# Fitting an antibody Fv to a Roadblock/LAMTOR2 domain-containing protein

Target, a Roadblock/LAMTOR2 domain-containing protein or one domain of it: MAKIDDVMQEFLNNVDEVLMSMIVNLDDAIPITGHTTDESIDVTVPLAFLTEVARKAMSATENAGLGACEDVLLTTSDHFIIIRIIPNSNYVHIVVLTRKGNWGVTKILMGKFAPKFREALP

Starting Fv: VH: EVHLVESGGGLVQPGRSLRLSCAASGFSFSNYEMHWVRQAPGKGLEWVSDISVSGSKTGYADSVKGRFTVSRDNAKNSLYLQMNSLRGEDTAIYYCAKLVILVGDGIREFMDVWGQGTTVTVSS VL: DIQMTQSPILLSASVGDRVTITCRASQSISTKLNWYQQRTNGSPRLLIYAASNLQSGVPSRFSGSGSGTDFTLTINSLQPDDEADYYCQQSYRSSPRTFGAGTRLEIK

This is the structural model for those sequences.
């Protein structure tokens, strides 16, 4: 079984323009592995907000009878943000791309990697 | 397959200039800060320069500051080092290296992939 | 600048031996210490990151330990391919990043 850091590095070798990629515990918004391009950025505030977005999306689709939320895409003026709910876990995968990034390909790869991350979770 | 390949080394006289290139393949170059590290003959490793993913932030060792300029072109998967006013002490093998920044139990930074190096010899 | 002092400078050992290389930082660097191997005419290769994490593809006979100022690289059951120079590198300060002077490991 690969270490979760190794799974993250493998993921990052397949996706371009990644500013941040984190596997985050939904309860406390603490990443268990992640990548950033700038060690000076405090990720705590963004991750707290983005995990709340994930929880709200999950609740909304369940309460509306639309089935389980699989992912969320946020398109902002400067970034693409993709949140993938890792099935059968309390974790999410959060990726932030520059606007030069391909969010469609990234979303597909996040889905492909979710089982690998799931196996490497504690 | 992940590769970094340096080029542009050679024999030059003191005071002259060289431009080194580092071509990246097999990984998403735009995701990673890049570094130049050199090794003088028979000596250890010495950090030379780094550059952020966008190219907007650069750093230099004191021994090269003001003479060397690092740059990158993410569309071409390439890293560059412009070396001006070369001195005998700049004689070395120059490596490019990919920096990984992992988050989790703290911040962990390491150079996981290195090129084969290009040799710069500065001699009269 | 953070100075990194490696010892020994030269180490001679036999296949099958257990060897230890040490690295001391001039100030605390927490666990922000990496180890690299460089074979003759080769480029550096990452072995251990953040004091104790084994890089993917590196044999499990390599291990690292330490925190603060004192760090160790251990090679259990030395193999002929382990003949190389070994460098520690601190990642606590990014400008400049500093390496130890190296340890040459020779196989008898």
């Amino acid at each position: 079984m690969a270490k979760i850091d190794d799974v993250m590095q493998e993921f990052l070798n397949n996706v371009d323009e990644v500013l941040m990629s984190m596997i985050v515990n939904l309860d406390d918004a603490i990443p268990i592995t992640g990548h950033t391009t700038d060690e000076s950025i405090d990720v705590t505030v963004p991750l707290a907000f983005l995990t709340e977005v994930a929880r709200k999306a999950m609740s909304a689709t369940e309460n509306a009878g639309l089935g389980a939320c699989e992912d969320v895409l946020l398109t902002t003026s400067d970034h693409f943000i993709i949140i993938r709910i890792i099935p059968n876990s309390n974790y999410v995968h959060i990726v932030v791309l520059t606007r030069k990034g391909n969010w469609g390909v990234t979303k597909i790869l996040m889905g492909k990697f979710a089982p690998k991350f799931r196996e490497a979770l504690p | 397959e992940v590769h970094l390949v340096e080029s542009g080394g050679g024999l030059v006289q003191p005071g002259r200039s060289l431009r080194l290139s580092c071509a990246a393949s097999g990984f998403s170059f735009s995701n990673y800060e890049m570094h130049w590290v050199r090794q003088a003959p028979g000596k250890g490793l010495e950090w030379v320069s780094d550059i952020s993913v966008s190219g907007s932030k650069t750093g230099y060792a004191d021994s090269v500051k003001g003479r060397f300029t690092v740059s990158r072109d993410n569309a071409k998967n390439s890293l560059y080092l412009q070396m001006n006013s070369l001195r005998g002490e700049d004689t070395a093998i120059y490596y490019c290296a990919k920096l990984v920044i992992l988050v989790g139990d703290g911040i962990r930074e390491f150079m996981d992939v290195w090129g084969q190096g290009t040799t710069v010899t500065v001699s009269s | 600048d953070i100075q990194m002092t490696q010892s020994p400078i030269l180490l001679s050992a036999s296949v099958g031996d257990r060897v230890t290389i040490t690295c001391r930082a001039s100030q605390s660097i927490s666990t922000k210490l990496n180890w690299y191997q460089q074979r003759t005419n080769g480029s550096p290769r990452l072995l251990i990151y953040a004091a104790s994490n084994l890089q993917s593809g590196v044999p499990s006979r390599f291990s690292g330990s330490g925190s603060g100022t004192d760090f160790t690289l251990t090679i259990n059951s030395l193999q002929p391919d382990d003949e190389a120079d070994y460098y520690c590198q601190q990642s606590y300060r990014s400008s400049p990043r500093t390496f130890g002077a190296g340890t040459r490991l020779e196989i008898k």

The target site takes in Met1, helical Asp5 and Asp6, the Leu12–Val18 stretch, and the Ile32–Thr36 strand with its following loop through Glu39. Binder residues carry H: (heavy) or L: (light) and are numbered sequentially along each chain; unprefixed residues are the target's.

All structures and shifts in binding here are computed, and none is confirmed by measurement. Each step alters the incumbent, the best design so far.

## Step 1: L:Y49F

Problem: Does the L:Y49F variant hold the target more tightly?

Solution: Seemingly not; its predicted grip loosens sharply. Framework L:Tyr49 hydrogen-bonds to Asp5, while phenylalanine, lacking the hydroxyl, makes no lasting contact. The H:Arg108 salt bridge to Asp5 also goes, suggesting that the two interactions support each other.

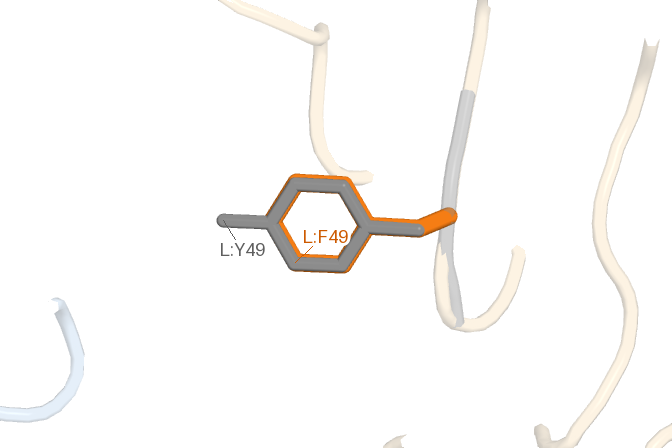
L:Y49F, with the old binder overlaid on the new pose and the old side chain gray, the new orange; target residues, blue elsewhere, are too distant to draw. The close-ups each come from a single predicted structure, whose polar contacts are dashed; the description keeps to bonds found in a majority of the models.

## Step 2: H:I107S

Problem: Is H:I107S an upgrade over the incumbent?

Solution: No, it is a predicted sideways move. Both side chains only graze Glu39 from CDR-H3, so isoleucine's bulk appears dispensable here. H:Phe27 stops touching Asn13, without evident cost.

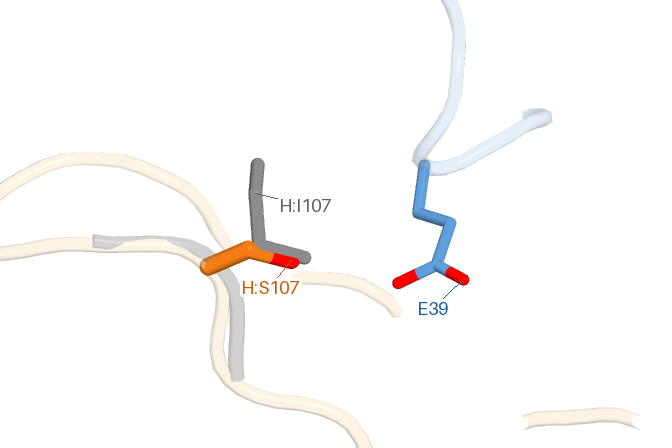
H:I107S beside Glu39.

## Step 3: H:N31M

Problem: Is the H:N31M variant going to bind worse?

Solution: Yes, far worse by prediction, with no reliable pose. In CDR-H1, H:Asn31 hydrogen-bonds to the backbone of Leu12, Val15, Glu17 and Val18. Its compact amide can both donate and accept hydrogen bonds, a role methionine probably cannot fill.

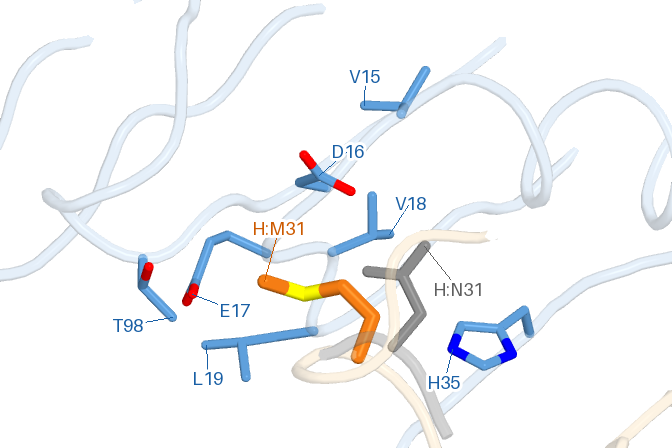
H:N31M overlaid on the earlier pose, near Val15–Leu19 and His35.

## Step 4: H:R108N+H:E109Y

Problem: Does H:R108N+H:E109Y tighten the hold?

Solution: Seemingly not; the predicted hold is much weaker, and the pose uncertain. This CDR-H3 pair removes both the arginine that pairs with Asp5 and a glutamate unfavorably close to Glu39. The lost salt bridge or the bulky tyrosine could be responsible; their effects cannot be separated.

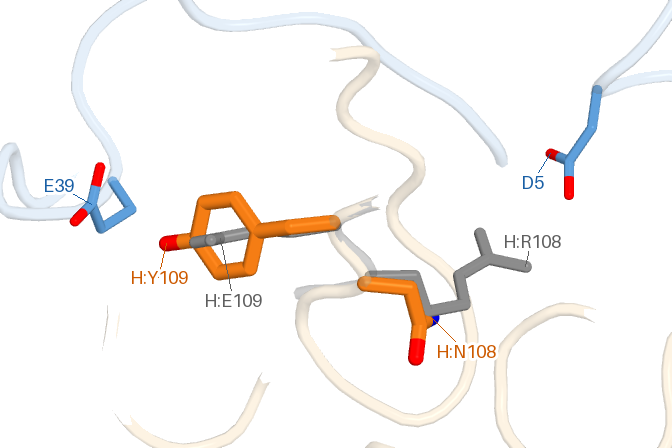
H:R108N+H:E109Y overlaid on the earlier pose, with Asp5 and Glu39.

## Step 5: H:S28P

Problem: Does H:S28P improve on the incumbent?

Solution: No, it is a large predicted downgrade, and the model cannot place the binder with confidence. H:Ser28 hydrogen-bonds to Asp16 and the Val15 backbone. Proline has neither hydroxyl nor backbone NH to donate, and may also distort CDR-H1.

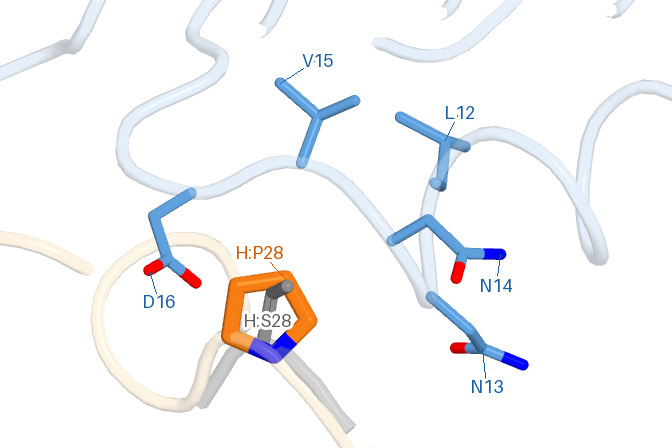
H:S28P overlaid on the earlier pose, along Leu12–Asp16.

## Step 6: H:F110G

Problem: Will H:F110G weaken binding?

Solution: Yes, greatly in the prediction, leaving no dependable pose. H:Phe110 only brushes Gln9, too little to explain the drop. Its ring may brace CDR-H3, which glycine would leave floppy.

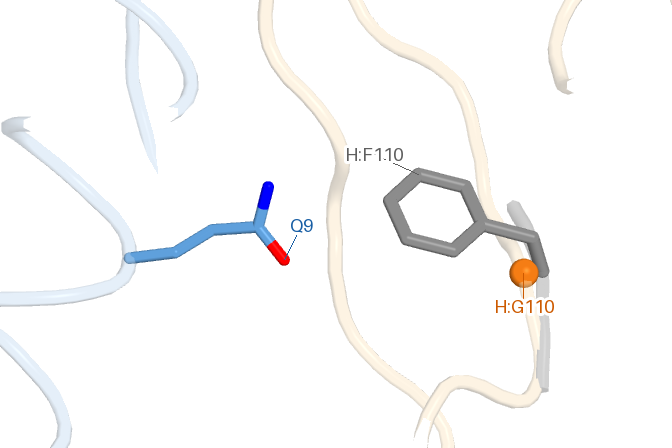
H:F110G overlaid on the earlier pose, near Gln9.

## Step 7: H:I101V+H:L102F

Problem: Does the H:I101V+H:L102F variant grip more firmly?

Solution: Seemingly not; its modelled grip loosens. In CDR-H3, valine keeps isoleucine's contact with Thr36, while phenylalanine keeps leucine's with Asp5 and adds Gln9. These contacts do not explain the decline, and neither change can be singled out.

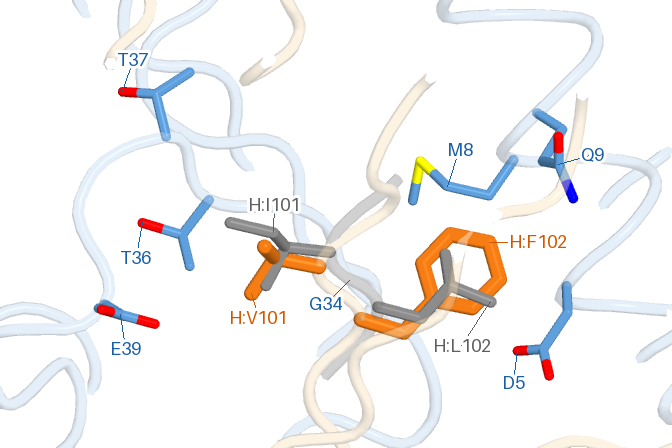
H:I101V+H:L102F near Asp5, Gln9 and Thr36.

## Step 8: H:S54D

Problem: Is H:S54D an upgrade for binding?

Solution: Yes, it is a predicted upgrade and becomes the incumbent. Neither serine nor aspartate touches the target consistently from this CDR-H2 position, so any benefit is presumably indirect, perhaps through loop shape.

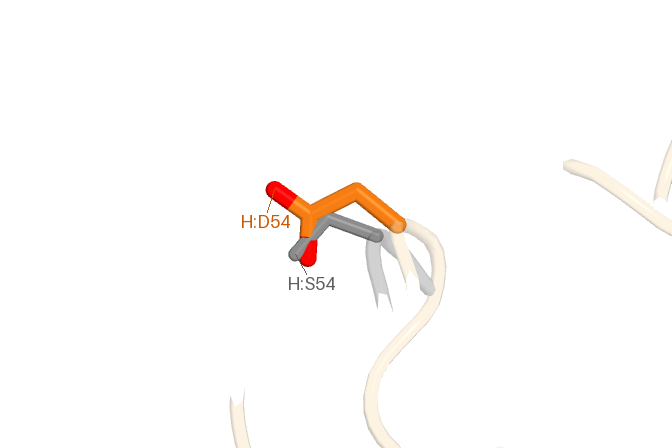
H:S54D, with no target residue near enough to draw.

## Step 9: H:G104L

Problem: Is H:G104L going to make binding worse?

Solution: Yes, it is computed to be far worse. H:Gly104 in CDR-H3 skims Pro31, Ile32 and Thr33. Leucine rests against Ile32, but H:Val103 loses Pro31 and H:Arg108 loses its Asp5 salt bridge. The loop probably needs glycine's small size or backbone freedom.

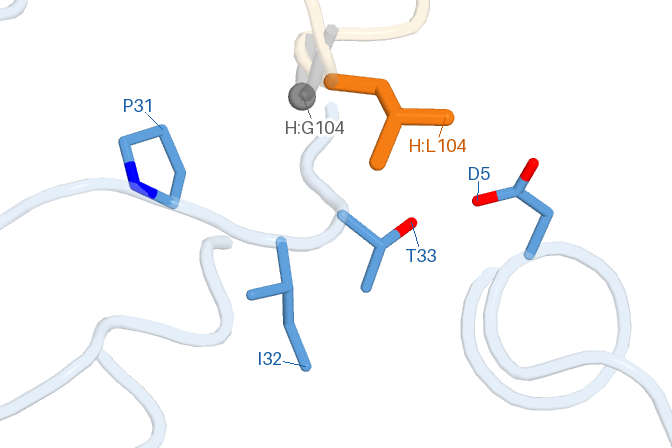
H:G104L with Asp5 and Pro31–Thr33.

## Step 10: H:E109S

Problem: Does the H:E109S variant hold on more tightly?

Solution: Seemingly yes; its predicted grip tightens, making it the incumbent. Serine hydrogen-bonds to Glu39, where glutamate crowded it with like charge. H:Ile101 and H:Ile107 now also lie against Glu39, and L:Arg97 forms a salt bridge with it. Relieving the repulsion plausibly outweighs a lost bond from H:Ser28 to the Asn13 backbone.

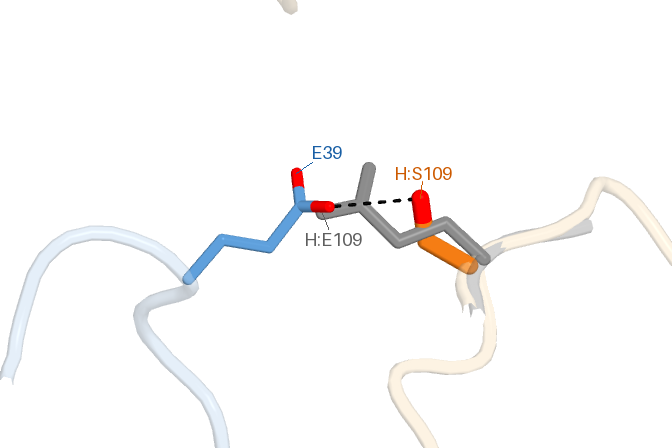
H:E109S beside Glu39.

## Step 11: H:L99K+H:G104W

Problem: Is H:L99K+H:G104W an upgrade over the incumbent?

Solution: No, it is a steep predicted downgrade. In CDR-H3, lysine turns leucine's faint contact with Glu39 into a salt bridge, while tryptophan only grazes Asp5 and Ile32. H:Arg108 again loses Asp5. Step 9 makes bulk at H:104 the likelier cause, though lysine is untested alone.

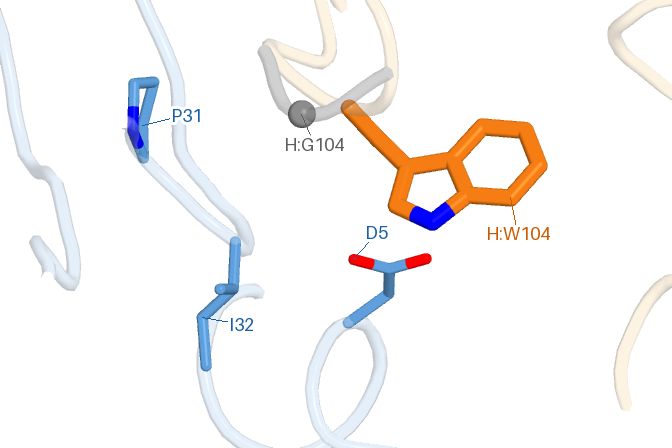
The H:G104W change with Asp5, Pro31 and Ile32.

## Step 12: H:S30T+L:Q55Y

Problem: Will the H:S30T+L:Q55Y variant bind worse?

Solution: No, it is predicted to bind better and becomes the incumbent. In CDR-H1, threonine preserves serine's packing on Glu17 and hydrogen bond to its backbone. In CDR-L2, tyrosine meets Met1 where glutamine had no stable contact. H:Phe110 also reaches Met1, while H:Asn31 stops leaning on Asp16. Aromatic rings suit methionine and may explain the gain, but neither change is isolated.

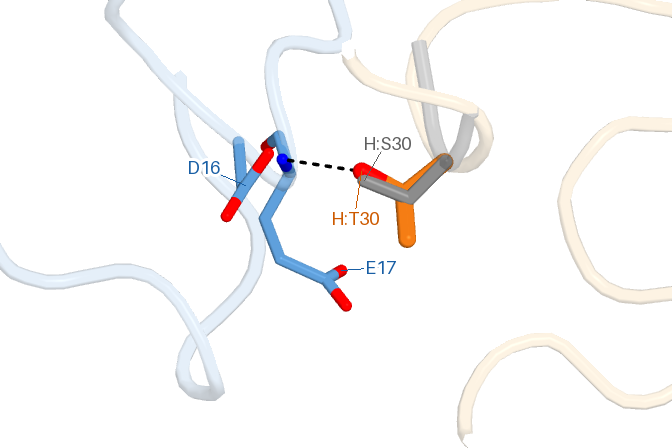
The H:S30T change beside Asp16 and Glu17.

## Step 13: H:I107K

Problem: Does H:I107K strengthen the hold?

Solution: Seemingly not; the computed hold slackens. Lysine keeps isoleucine's packing on Glu39 and adds hydrogen bonds to the Glu39 and Ile41 backbone, so contacts alone do not explain the loss. Since serine is tolerated in step 2, the cost may lie in partly burying a charge without a salt bridge.

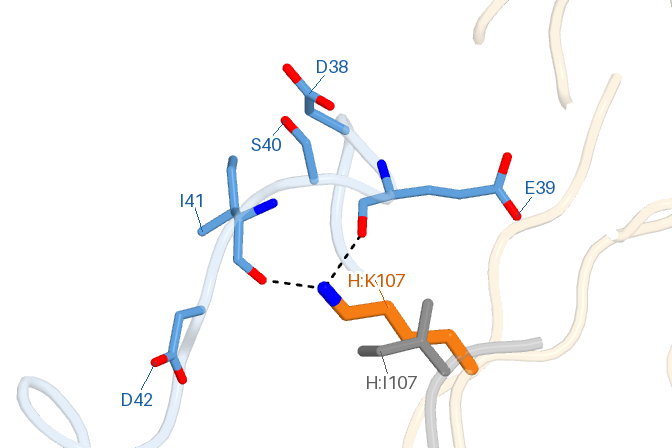
H:I107K along Asp38–Asp42.

## Step 14: H:S28R

Problem: Is H:S28R an upgrade for binding?

Solution: No, the prediction is a sideways move. Arginine lies along Asn13–Asp16, forming a salt bridge with Asp16 and a hydrogen bond to the Asn13 backbone. Serine's bonds to the Leu12 and Val15 backbone disappear, as does the H:Phe110 contact with Met1. Gains and losses appear to cancel.

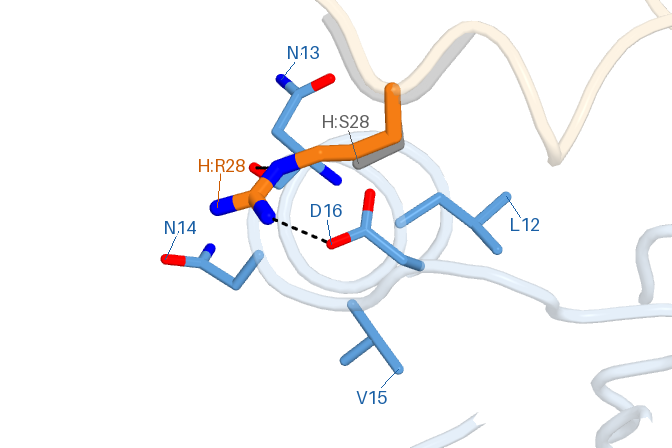
H:S28R along Leu12–Asp16.

## Step 15: H:N31Y

Problem: Is the H:N31Y variant going to bind worse?

Solution: Yes, much worse in the model. Tyrosine hydrogen-bonds to the Val15–Val18 backbone but loses asparagine's bond to Leu12. Neighboring H:Ser28 loses its bonds to Leu12, Val15 and Asp16, although L:Tyr49 regains one to Asp5. As with methionine, a larger side chain seems to fit this spot poorly.

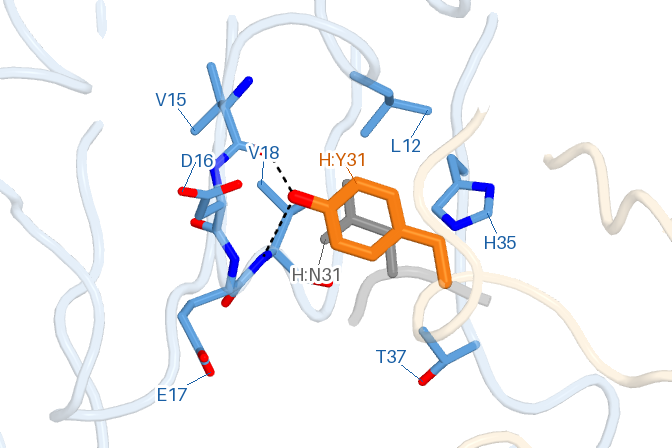
H:N31Y with Leu12, Val15–Val18 and His35.

## The resulting design

The best design carries H:S30T+H:S54D+H:E109S+L:Q55Y. It is predicted to bind far better than the starting Fv, with a confidently modelled interface.

Its sequence: VH: EVHLVESGGGLVQPGRSLRLSCAASGFSFTNYEMHWVRQAPGKGLEWVSDISVDGSKTGYADSVKGRFTVSRDNAKNSLYLQMNSLRGEDTAIYYCAKLVILVGDGIRSFMDVWGQGTTVTVSS VL: DIQMTQSPILLSASVGDRVTITCRASQSISTKLNWYQQRTNGSPRLLIYAASNLYSGVPSRFSGSGSGTDFTLTINSLQPDDEADYYCQQSYRSSPRTFGAGTRLEIK

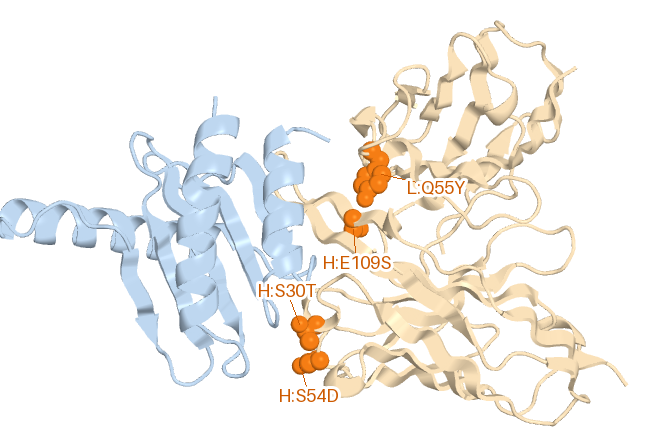
The final complex, with the target pale blue, the binder pale orange and the changed side chains as orange spheres.

## What this target wants

The predictions favor compact polar side chains against the Leu12–Val18 backbone: asparagine at H:31, serine or threonine at H:30, and serine at H:28, where arginine does about as well.

Along the target strand, they favor aliphatic H:Ile101 and H:Val103, which combine packing with backbone hydrogen bonds to Thr36 and Gly34, respectively. Glycine is preferred at H:104.

The acidic loop suits a small neutral donor at H:109, with H:Lys57 pairing with Asp38 and L:Arg97 with Glu39. Aromatic L:Tyr49, L:Tyr55 and H:Phe110 gather around Met1, and aspartate is favored at H:54 for unclear reasons.

The models argue against bulk at H:31 or H:104, proline at H:28, lysine at H:107, glutamate at H:109, glycine at H:110 and removing the L:Tyr49 hydroxyl. Several large predicted drops accompany loss of the H:Arg108–Asp5 salt bridge, so that arginine seems worth keeping, although the bridge is not among the final design's contacts.